A nanobody against a DUF504 domain protein, round by round

The target is a DUF504 domain-containing protein from Chloroflexota.

Target sequence: MAYSVIVHLMNEDPLLAETERLPEPGDVTMTLSHARRRDGRRPHYLTQGITEIILPMHRVSFIEVVPDEKEEEEEVVFYRD

Starting nanobody, with residues counted straight along the chain: QVQLVESGGGLVQAGGSLRLSCAASGFTISKDFVYWYRQAPGKEREWVAAIYGGYNITEYADSVKGRFTISRDNAKNTVYLQMNSLKPEDTAVYYCYVNRGEEYWGQGTQVTVSA

The predicted pose of the binder on its target:
């Protein structure tokens, strides 16, 4: 089970990524898979081919959790058709 | 295998409209961030619009806000770009793009806006 997240960083542009678990109180790091820029491109500071990074939580401003597609489908089900 | 196929480009007069399509295969667009980029002659590719995740969360470049609308049809695994009030400066090859750890581009579709 993976979450799609937008990670807002201190003094850096946000990263889009996946994570297997959302941060909990007291976590000092989080692991991000396939980190990329908001525009989808590879960040210049990541080596090509790297699939995971470990991010210190003190660099994180806040995290947006992208909703699951099933929640969108349930909302649409209430259409009159 | 991830594939993206754009269509819907063409020649249109300024002020006109076109709708571009990006048919995706090898992944489900409802779980990913899908982008439109464009490249005018002699320029670098530039980001145009994005649609995110399971909701219709969208973002647009300032140059196209209010004129372009990105949308998707999850049943057809297809992303659209509705382009209204077209200007000559919108002339470019339009590309569909995803990054799933590797970057994937479509072949592009030409949009030409005549004065």
């Amino acid at each position: 089970m993976a979450y799609s997240v937008i990670v807002h960083l201190m003094n850096e542009d946000p990263l889009l990524a996946e994570t297997e678990r959302l941060p909990e109180p007291g976590d000092v790091t989080m692991t991000l898979s396939h980190a990329r820029r908001r525009d989808g491109r590879r960040p210049h500071y990541l080596t090509q081919g790297i699939t995971e990074i470990i991010l210190p939580m003190h660099r994180v401003s806040f995290i947006e959790v992208v909703p699951d597609e099933k929640e969108e489908e349930e909302e649409v089900v209430f259409y009159r058709d | 295998q991830v594939q993206l196929v754009e269509s819907g480009g063409g020649l249109v007069q300024a002020g006109g409209s076109l709708r571009l399509s990006c048919a995706a295969s090898g992944f489900t667009i409802s779980k990913d961030f899908v982008y439109w980029y464009r490249q005018a002659p002699g320029k670098e590719r530039e980001w145009v619009a994005a649609i995110y995740g399971g909701y219709n969360i969208t973002e647009y470049a300032d140059s196209v806000k209010g004129r372009f609308t990105i949308s998707r049809d999850n049943a057809k695994n297809t992303v659209y770009l509705q382009m209204n009030s077209l200007k000559p400066e919108d002339t470019a090859v339009y590309y569909c793009y995803v990054n799933r750890g590797e970057e994937y581009w479509g072949q592009g579709t030409q949009v030409t806006v005549s004065a």

Every structure and every effect on binding described here comes from computation, and none of it has been measured in a laboratory.

Round 1 made two mutations to the starting design, which served as the first reference: aspartate 32 to glutamate in CDR1 and tyrosine 52 to isoleucine in CDR2. Asp32 had only grazed the target's Arg36, while Tyr52 packed against the target's Ile6. The modelled interaction came out essentially unchanged, so the starting design remained the reference. Neither new side chain held a lasting contact. Nearby, the binder's Lys31 gained a salt bridge with the target's Asp68, while Ser30 lost its hydrogen bond to Glu69. Those shifts may have offset each other, though the contacts cannot settle it.

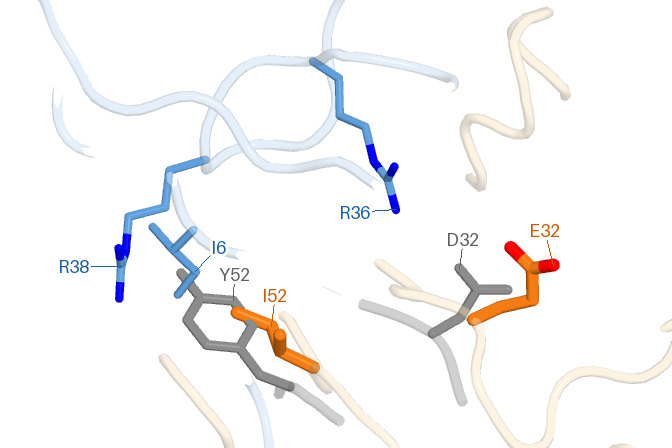
Tyrosine 52 to isoleucine and aspartate 32 to glutamate, with the old side chains in gray, the new ones in orange and the target's Ile6, Arg36 and Arg38 in blue. These views use one predicted model apiece and draw its polar contacts as dashes; the text follows the consensus of the predictions, so the two can differ.

Round 2 paired valine 34 to methionine in CDR1 with tyrosine 55 to serine in CDR2. Val34 had no lasting contact with the target, and Tyr55 lay against the target's Pro67. The modelled interaction got stronger, and the double mutant became the new reference. Met34 still made no lasting contact, and Ser55 only skimmed the target's Val66, Pro67 and Glu69. Ser30 also lost its hydrogen bond to Glu69. On paper the interface lost contacts, so they do not explain the gain, and the two mutations cannot be credited separately.

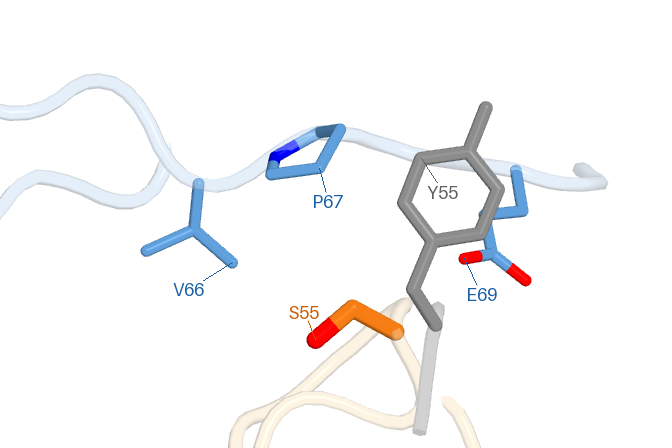
Tyrosine 55 to serine, shown near the target's Val66, Pro67 and Glu69, with the old binder laid onto the new pose.

Round 3 changed glycine 53 to lysine, also in CDR2. With no side chain to offer, Gly53 had made only slight contact with the target's Val66 and Pro67. The modelled interaction became much stronger, and the lysine was carried forward in the new reference. Lys53 hydrogen-bonded to the target's Ser4 and packed against it, probably because a long, polar side chain could reach a partner that glycine could not. Other links appeared too: the side chains of Tyr37 and Asn99 hydrogen-bonded to the target's Asp39 and His34, and the backbone of Gly101 bonded to His34. Asn99 gave up its packing on Arg36.

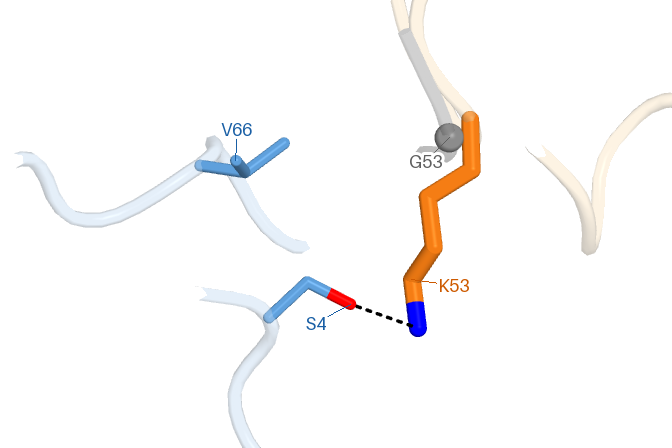
Glycine 53 to lysine, shown with the target's Ser4 and Val66.

Round 4 turned to CDR3, with asparagine 99 to leucine. In the reference, the Asn99 side chain hydrogen-bonded to His34 and to the backbone of Gly40 on the target, and packed on Gly40. The modelled interaction became much weaker, and the reference was kept. Leu99 packed on the target's Arg36 instead. Its greasy side chain cannot form hydrogen bonds, which is the likeliest reason for the drop. The binder's Lys53 also left Ser4 for a salt bridge with Glu18, and Gly101 lost its bond to His34.

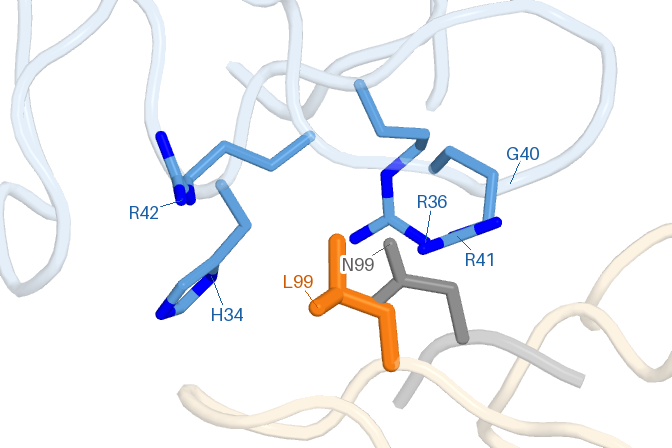
Asparagine 99 to leucine, shown with the target's His34, Arg36, Gly40, Arg41 and Arg42.

Round 5 returned to position 52 in CDR2, this time with tyrosine 52 to lysine. In the current reference, Tyr52 packed on the target's Ile6 and Val66 and hydrogen-bonded to Arg38. Replacing it left the modelled interaction much weaker, so the lysine was dropped. The whole nanobody settled differently on the target, and Lys52 merely brushed Ile6 and Glu64. Ile57 lost its packing on Pro67, and the bonds from Asn99 and Gly101 to His34 disappeared. A positive charge probably suits a site beside Ile6, Val66 and a positive arginine poorly.

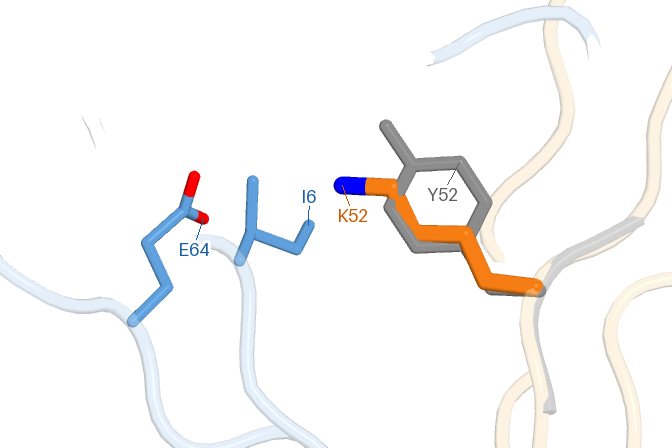
Tyrosine 52 to lysine, shown with the target's Ile6 and Glu64 and with the old binder laid onto the new pose.

Round 6 tried glutamate 102 to aspartate in CDR3. Glu102 had no lasting contact with the target. The modelled interaction held level, and the reference did not change. Asp102 made no lasting contact either. That fits a mutation that keeps the negative charge, shortens the side chain slightly and sits away from the target.

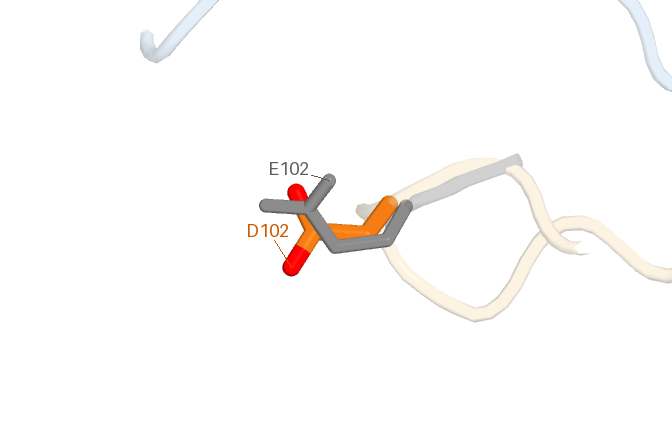
Glutamate 102 to aspartate, with no target residue close enough to be drawn.

Round 7 combined phenylalanine 33 to tyrosine in CDR1 with glutamate 103 to serine in CDR3. Phe33 packed on the target's Leu16 and Val66. Glu103 formed a salt bridge with Arg41, packed on it, and hydrogen-bonded to the backbone of Arg42. The modelled interaction fell sharply, and neither mutation was kept. Tyr33 still packed on Leu16 and gained a hydrogen bond to Ser4, while Lys53 swapped its own Ser4 bond for a salt bridge with Glu18. Ser103 lost touch with the target. The missing negative charge opposite Arg41 is a plausible cause, but the pairing leaves each mutation's share unknown.

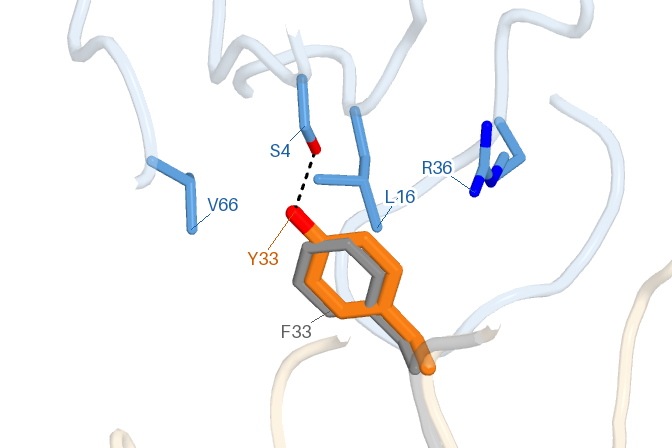
Phenylalanine 33 to tyrosine, shown with the target's Ser4, Leu16, Arg36 and Val66.

Round 8 changed serine 30 to histidine in CDR1 and asparagine 99 to tyrosine in CDR3. Ser30 had only a faint contact with the target's Glu69, whereas Asn99 held its hydrogen bonds to His34 and the Gly40 backbone. Together, the changes made the modelled interaction much weaker, and the reference stood. His30 found no lasting partner. Tyr99 packed on the target's His34 and Arg36 but kept neither of asparagine's hydrogen bonds, perhaps because its bulky ring could not fill the same space. Gly101 lost its bond to His34 as well.

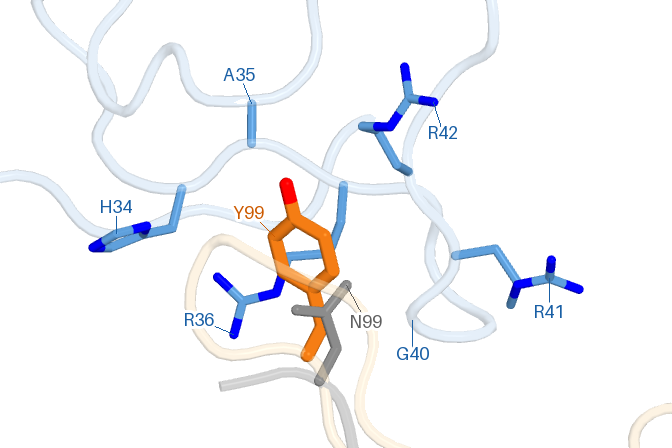
Asparagine 99 to tyrosine, shown with the target's His34, Ala35, Arg36, Gly40, Arg41 and Arg42.

Round 9 tested serine 30 to arginine in CDR1 alongside glycine 54 to histidine in CDR2. Both original residues touched the target's Glu69 only lightly. There was no real change in the modelled interaction, and the reference went on as before. Arg30 had no lasting contact, while His54 packed against the target's Asp68. With so little contact at stake in the original pair, a small effect is unsurprising.

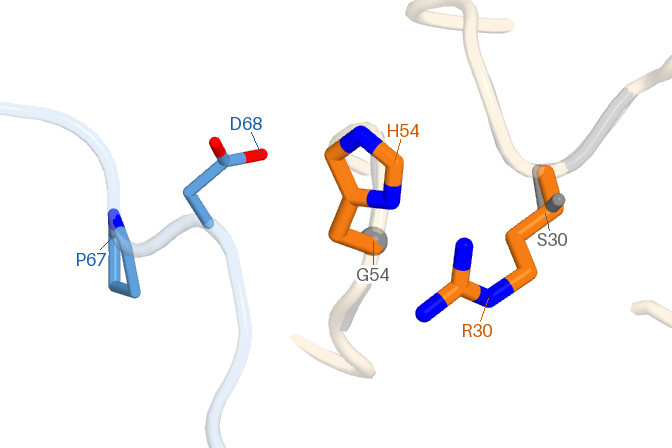
Glycine 54 to histidine and serine 30 to arginine, shown with the target's Pro67 and Asp68 and with the old binder laid onto the new pose.

Round 10 replaced glutamate 59 with tyrosine, at the far end of CDR2. Glu59 formed a salt bridge with the target's Arg38. The modelled interaction got weaker, and glutamate stayed in the reference. Tyr59 still packed on Arg38, but an uncharged ring cannot replace a salt bridge, which probably accounts for at least part of the loss. Elsewhere, Ile57 no longer packed on Pro67, and Glu103 lost its hydrogen bond to the Arg42 backbone.

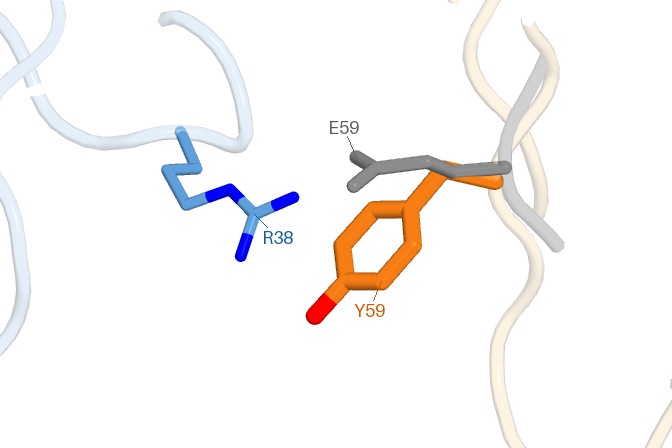
Glutamate 59 to tyrosine, shown with the target's Arg38.

Round 11 joined isoleucine 29 to valine in CDR1 with arginine 100 to methionine in CDR3. Ile29 had no lasting contact, and Arg100 only grazed the target's His34. The modelled interaction stayed about where it was, so the reference was retained. Val29 remained clear of the target, and Met100 grazed His34 just as arginine had. It seems the positive charge at position 100 was doing little for binding in the model.

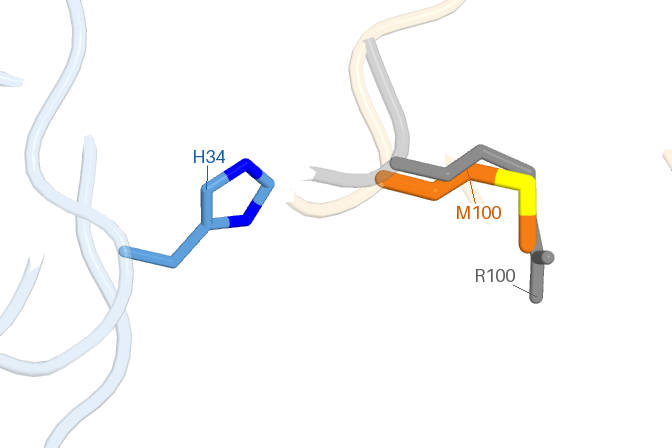
Arginine 100 to methionine, shown with the target's His34.

Round 12 changed serine 30 to leucine, on its own. Ser30 still had just its light touch on the target's Glu69. The modelled interaction was effectively the same, and the reference carried on. Leu30 packed on the target's Lys70, and the neighbouring Ser55 now packed on Glu69. These extra contacts brought no clear benefit, and the contact list does not say why.

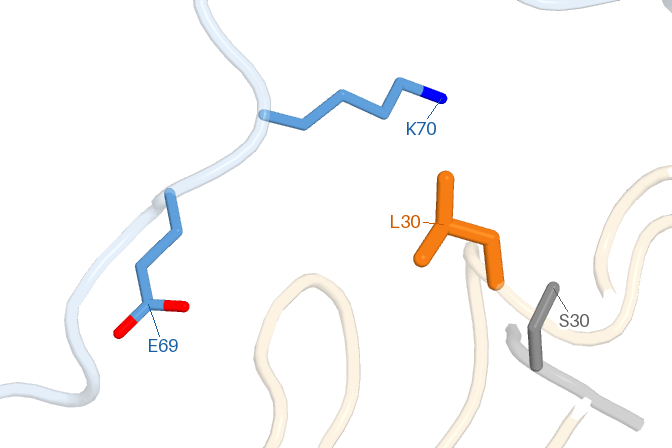
Serine 30 to leucine, shown with the target's Glu69 and Lys70.

Round 13 put serine 30 to threonine in CDR1 together with tyrosine 52 to valine in CDR2. Ser30 was lightly placed by Glu69, and Tyr52 had its packing on Ile6 and Val66 and its hydrogen bond to Arg38. The result was a much weaker modelled interaction, and the pair was set aside. Thr30 hydrogen-bonded to Glu69 and packed on it, but Val52 only skimmed Val66. Valine has neither tyrosine's ring nor its hydroxyl, a likely source of the loss. Ile57 also came away from Pro67, and Asn99 and Gly101 lost their bonds to His34.

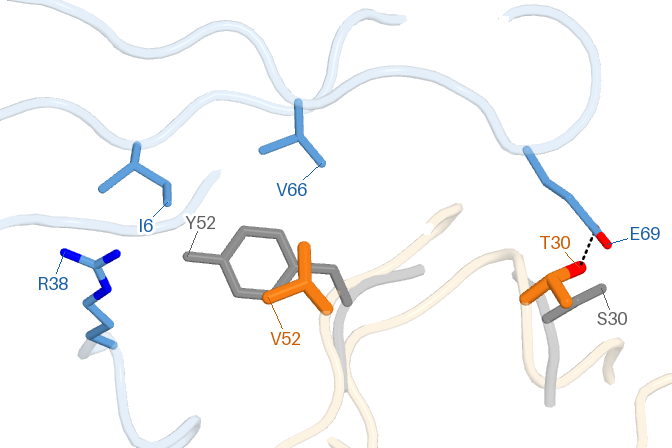
Tyrosine 52 to valine and serine 30 to threonine, shown with the target's Ile6, Arg38, Val66 and Glu69.

Round 14 changed tyrosine 97 to arginine in CDR3. The Tyr97 side chain hydrogen-bonded to the backbone of the target's Gly40 and packed on Gly40 and Arg41. With arginine there, the modelled interaction was much weaker, and tyrosine was kept. The model could not place the variant reliably, so its new contacts can't be read. A likely problem is charge: arginine brings a second positive group close to the target's Arg41.

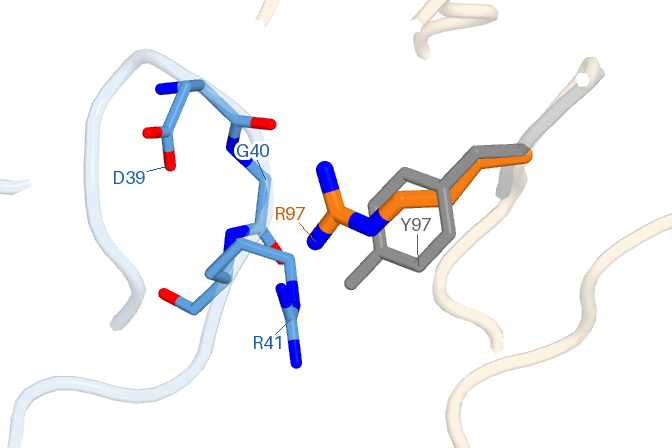
Tyrosine 97 to arginine, shown with the target's Asp39, Gly40 and Arg41 and with the variant laid onto the earlier design's pose.

Round 15 brought in tyrosine 35 to phenylalanine in CDR1 and glutamate 103 to isoleucine in CDR3. The Tyr35 side chain hydrogen-bonded to the backbones of Arg38 and Gly40 and packed on Asp39 and Gly40, while Glu103 held Arg41 and the Arg42 backbone. The modelled interaction weakened greatly, leaving the reference in place. Again the predicted pose was too uncertain to interpret. Phenylalanine lacks tyrosine's hydroxyl and isoleucine lacks glutamate's charge, so either could have contributed.

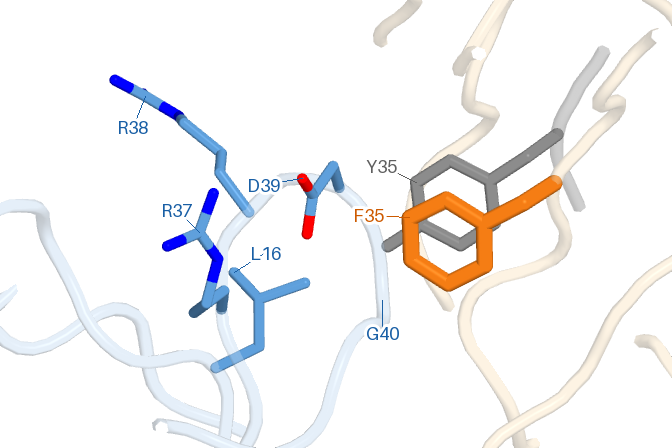
Tyrosine 35 to phenylalanine, shown with the target's Leu16, Arg37, Arg38, Asp39 and Gly40.

Round 16 tried asparagine 99 to phenylalanine in CDR3, with nothing else altered. Asn99 was still bonded to His34 and the Gly40 backbone. The modelled interaction got weaker, and asparagine remained. Phe99 packed on the target's His34 and Arg36, but its side chain cannot form asparagine's hydrogen bonds, and the Gly101 bond to His34 was lost too. Aromatic packing apparently did not make up the difference.

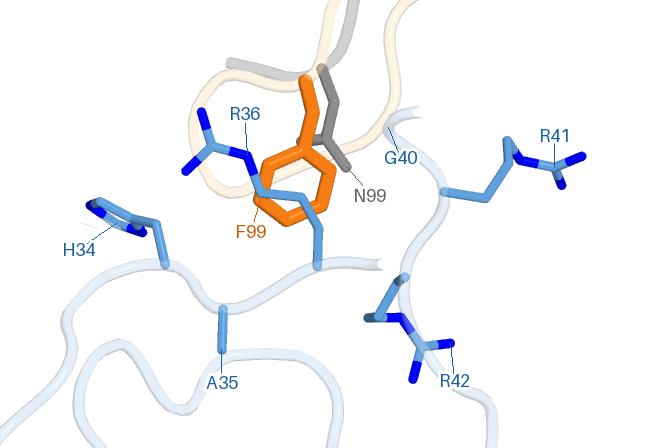
Asparagine 99 to phenylalanine, shown with the target's His34, Ala35, Arg36, Gly40, Arg41 and Arg42.

Round 17 made two CDR3 mutations, tyrosine 97 to leucine and asparagine 99 to histidine. Tyr97 held Gly40 and Arg41, and Asn99 linked His34 to Gly40. The pair weakened the modelled interaction, and the reference was untouched. Leu97 packed on Gly40 alone, and His99 packed on Arg36 and Gly40 without the old hydrogen bonds. Tyr35 lost its bond to the Gly40 backbone, Tyr52 its packing on Val66, and Gly101 its bond to His34. Lost polar contacts are the probable cause, but the shares cannot be divided.

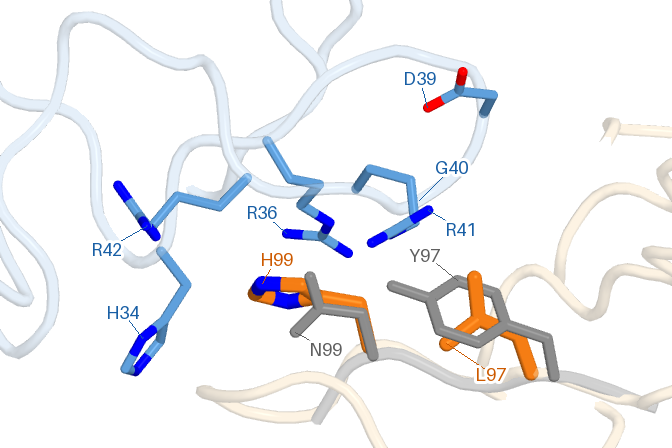
Asparagine 99 to histidine and tyrosine 97 to leucine, shown with the target's His34, Arg36, Asp39, Gly40, Arg41 and Arg42.

Round 18 mutated tyrosine 52 to glycine in CDR2 and tyrosine 97 to isoleucine in CDR3. Tyr52 was in contact with Ile6, Val66 and Arg38, and Tyr97 with Gly40 and Arg41. The modelled interaction was much weaker, and both tyrosines stayed. Neither replacement kept a lasting contact. New salt bridges joined the binder's Asp32 to Arg36 and Lys53 to Asp68, but Trp47 lost Asp39, Ile57 lost Pro67 and Asn99 lost His34. Removing two aromatic, hydrogen-bonding side chains probably cost more than the new charge pairs returned.

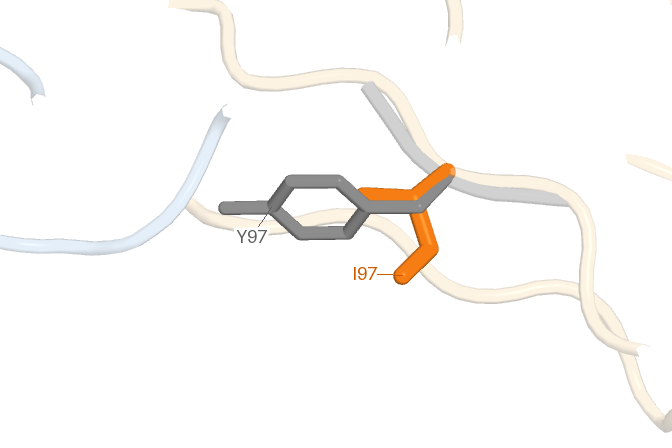
Tyrosine 97 to isoleucine, with no target residue close enough to be drawn and the old binder laid onto the new pose.

The overall best is the design from round 3, which carries methionine 34, lysine 53 and serine 55. Its modelled interaction is much stronger than the starting design's, though its predicted interface is only moderately confident.

Final nanobody sequence: QVQLVESGGGLVQAGGSLRLSCAASGFTISKDFMYWYRQAPGKEREWVAAIYKGSNITEYADSVKGRFTISRDNAKNTVYLQMNSLKPEDTAVYYCYVNRGEEYWGQGTQVTVSA

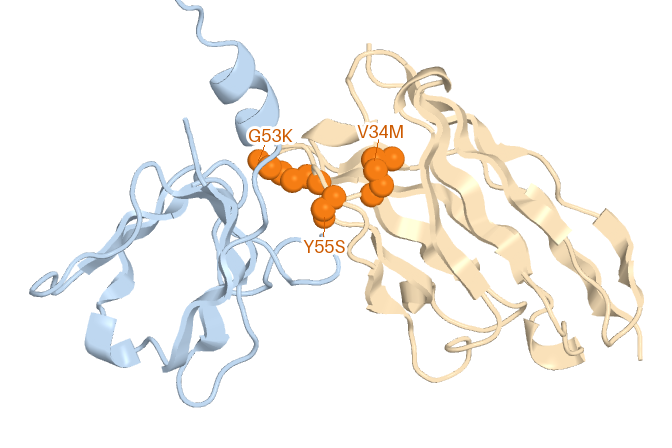
The whole final complex, with the target in pale blue, the binder in pale orange and the side chains that differ from the start as orange spheres.

What does this target want from a binder? The predictions favor a long, polar side chain at position 53 that can reach Ser4; lysine was the only replacement tried there. At position 99 they favor asparagine, which bonds to both His34 and Gly40. Leucine and phenylalanine each weakened the modelled interaction on their own, and tyrosine and histidine did no better in pairs. Position 52 favors tyrosine in the final design. Lysine alone was much worse, as were valine and glycine in pairs, although isoleucine was tolerated in the starting design.

Tyrosine also looks best at position 97, where arginine failed alone and leucine and isoleucine fared poorly in pairs. The target's arginines favor negative partners: Glu59 for Arg38 and, less certainly, Glu103 for Arg41, since Glu103 was only ever changed alongside another residue. Tyr35 and Phe33 look worth keeping with the same caution. Position 30 is forgiving, with leucine alone making no real difference. The main things to avoid are extra positive charge at positions 52 and 97, and trading asparagine 99's hydrogen bonds for greasy or aromatic bulk.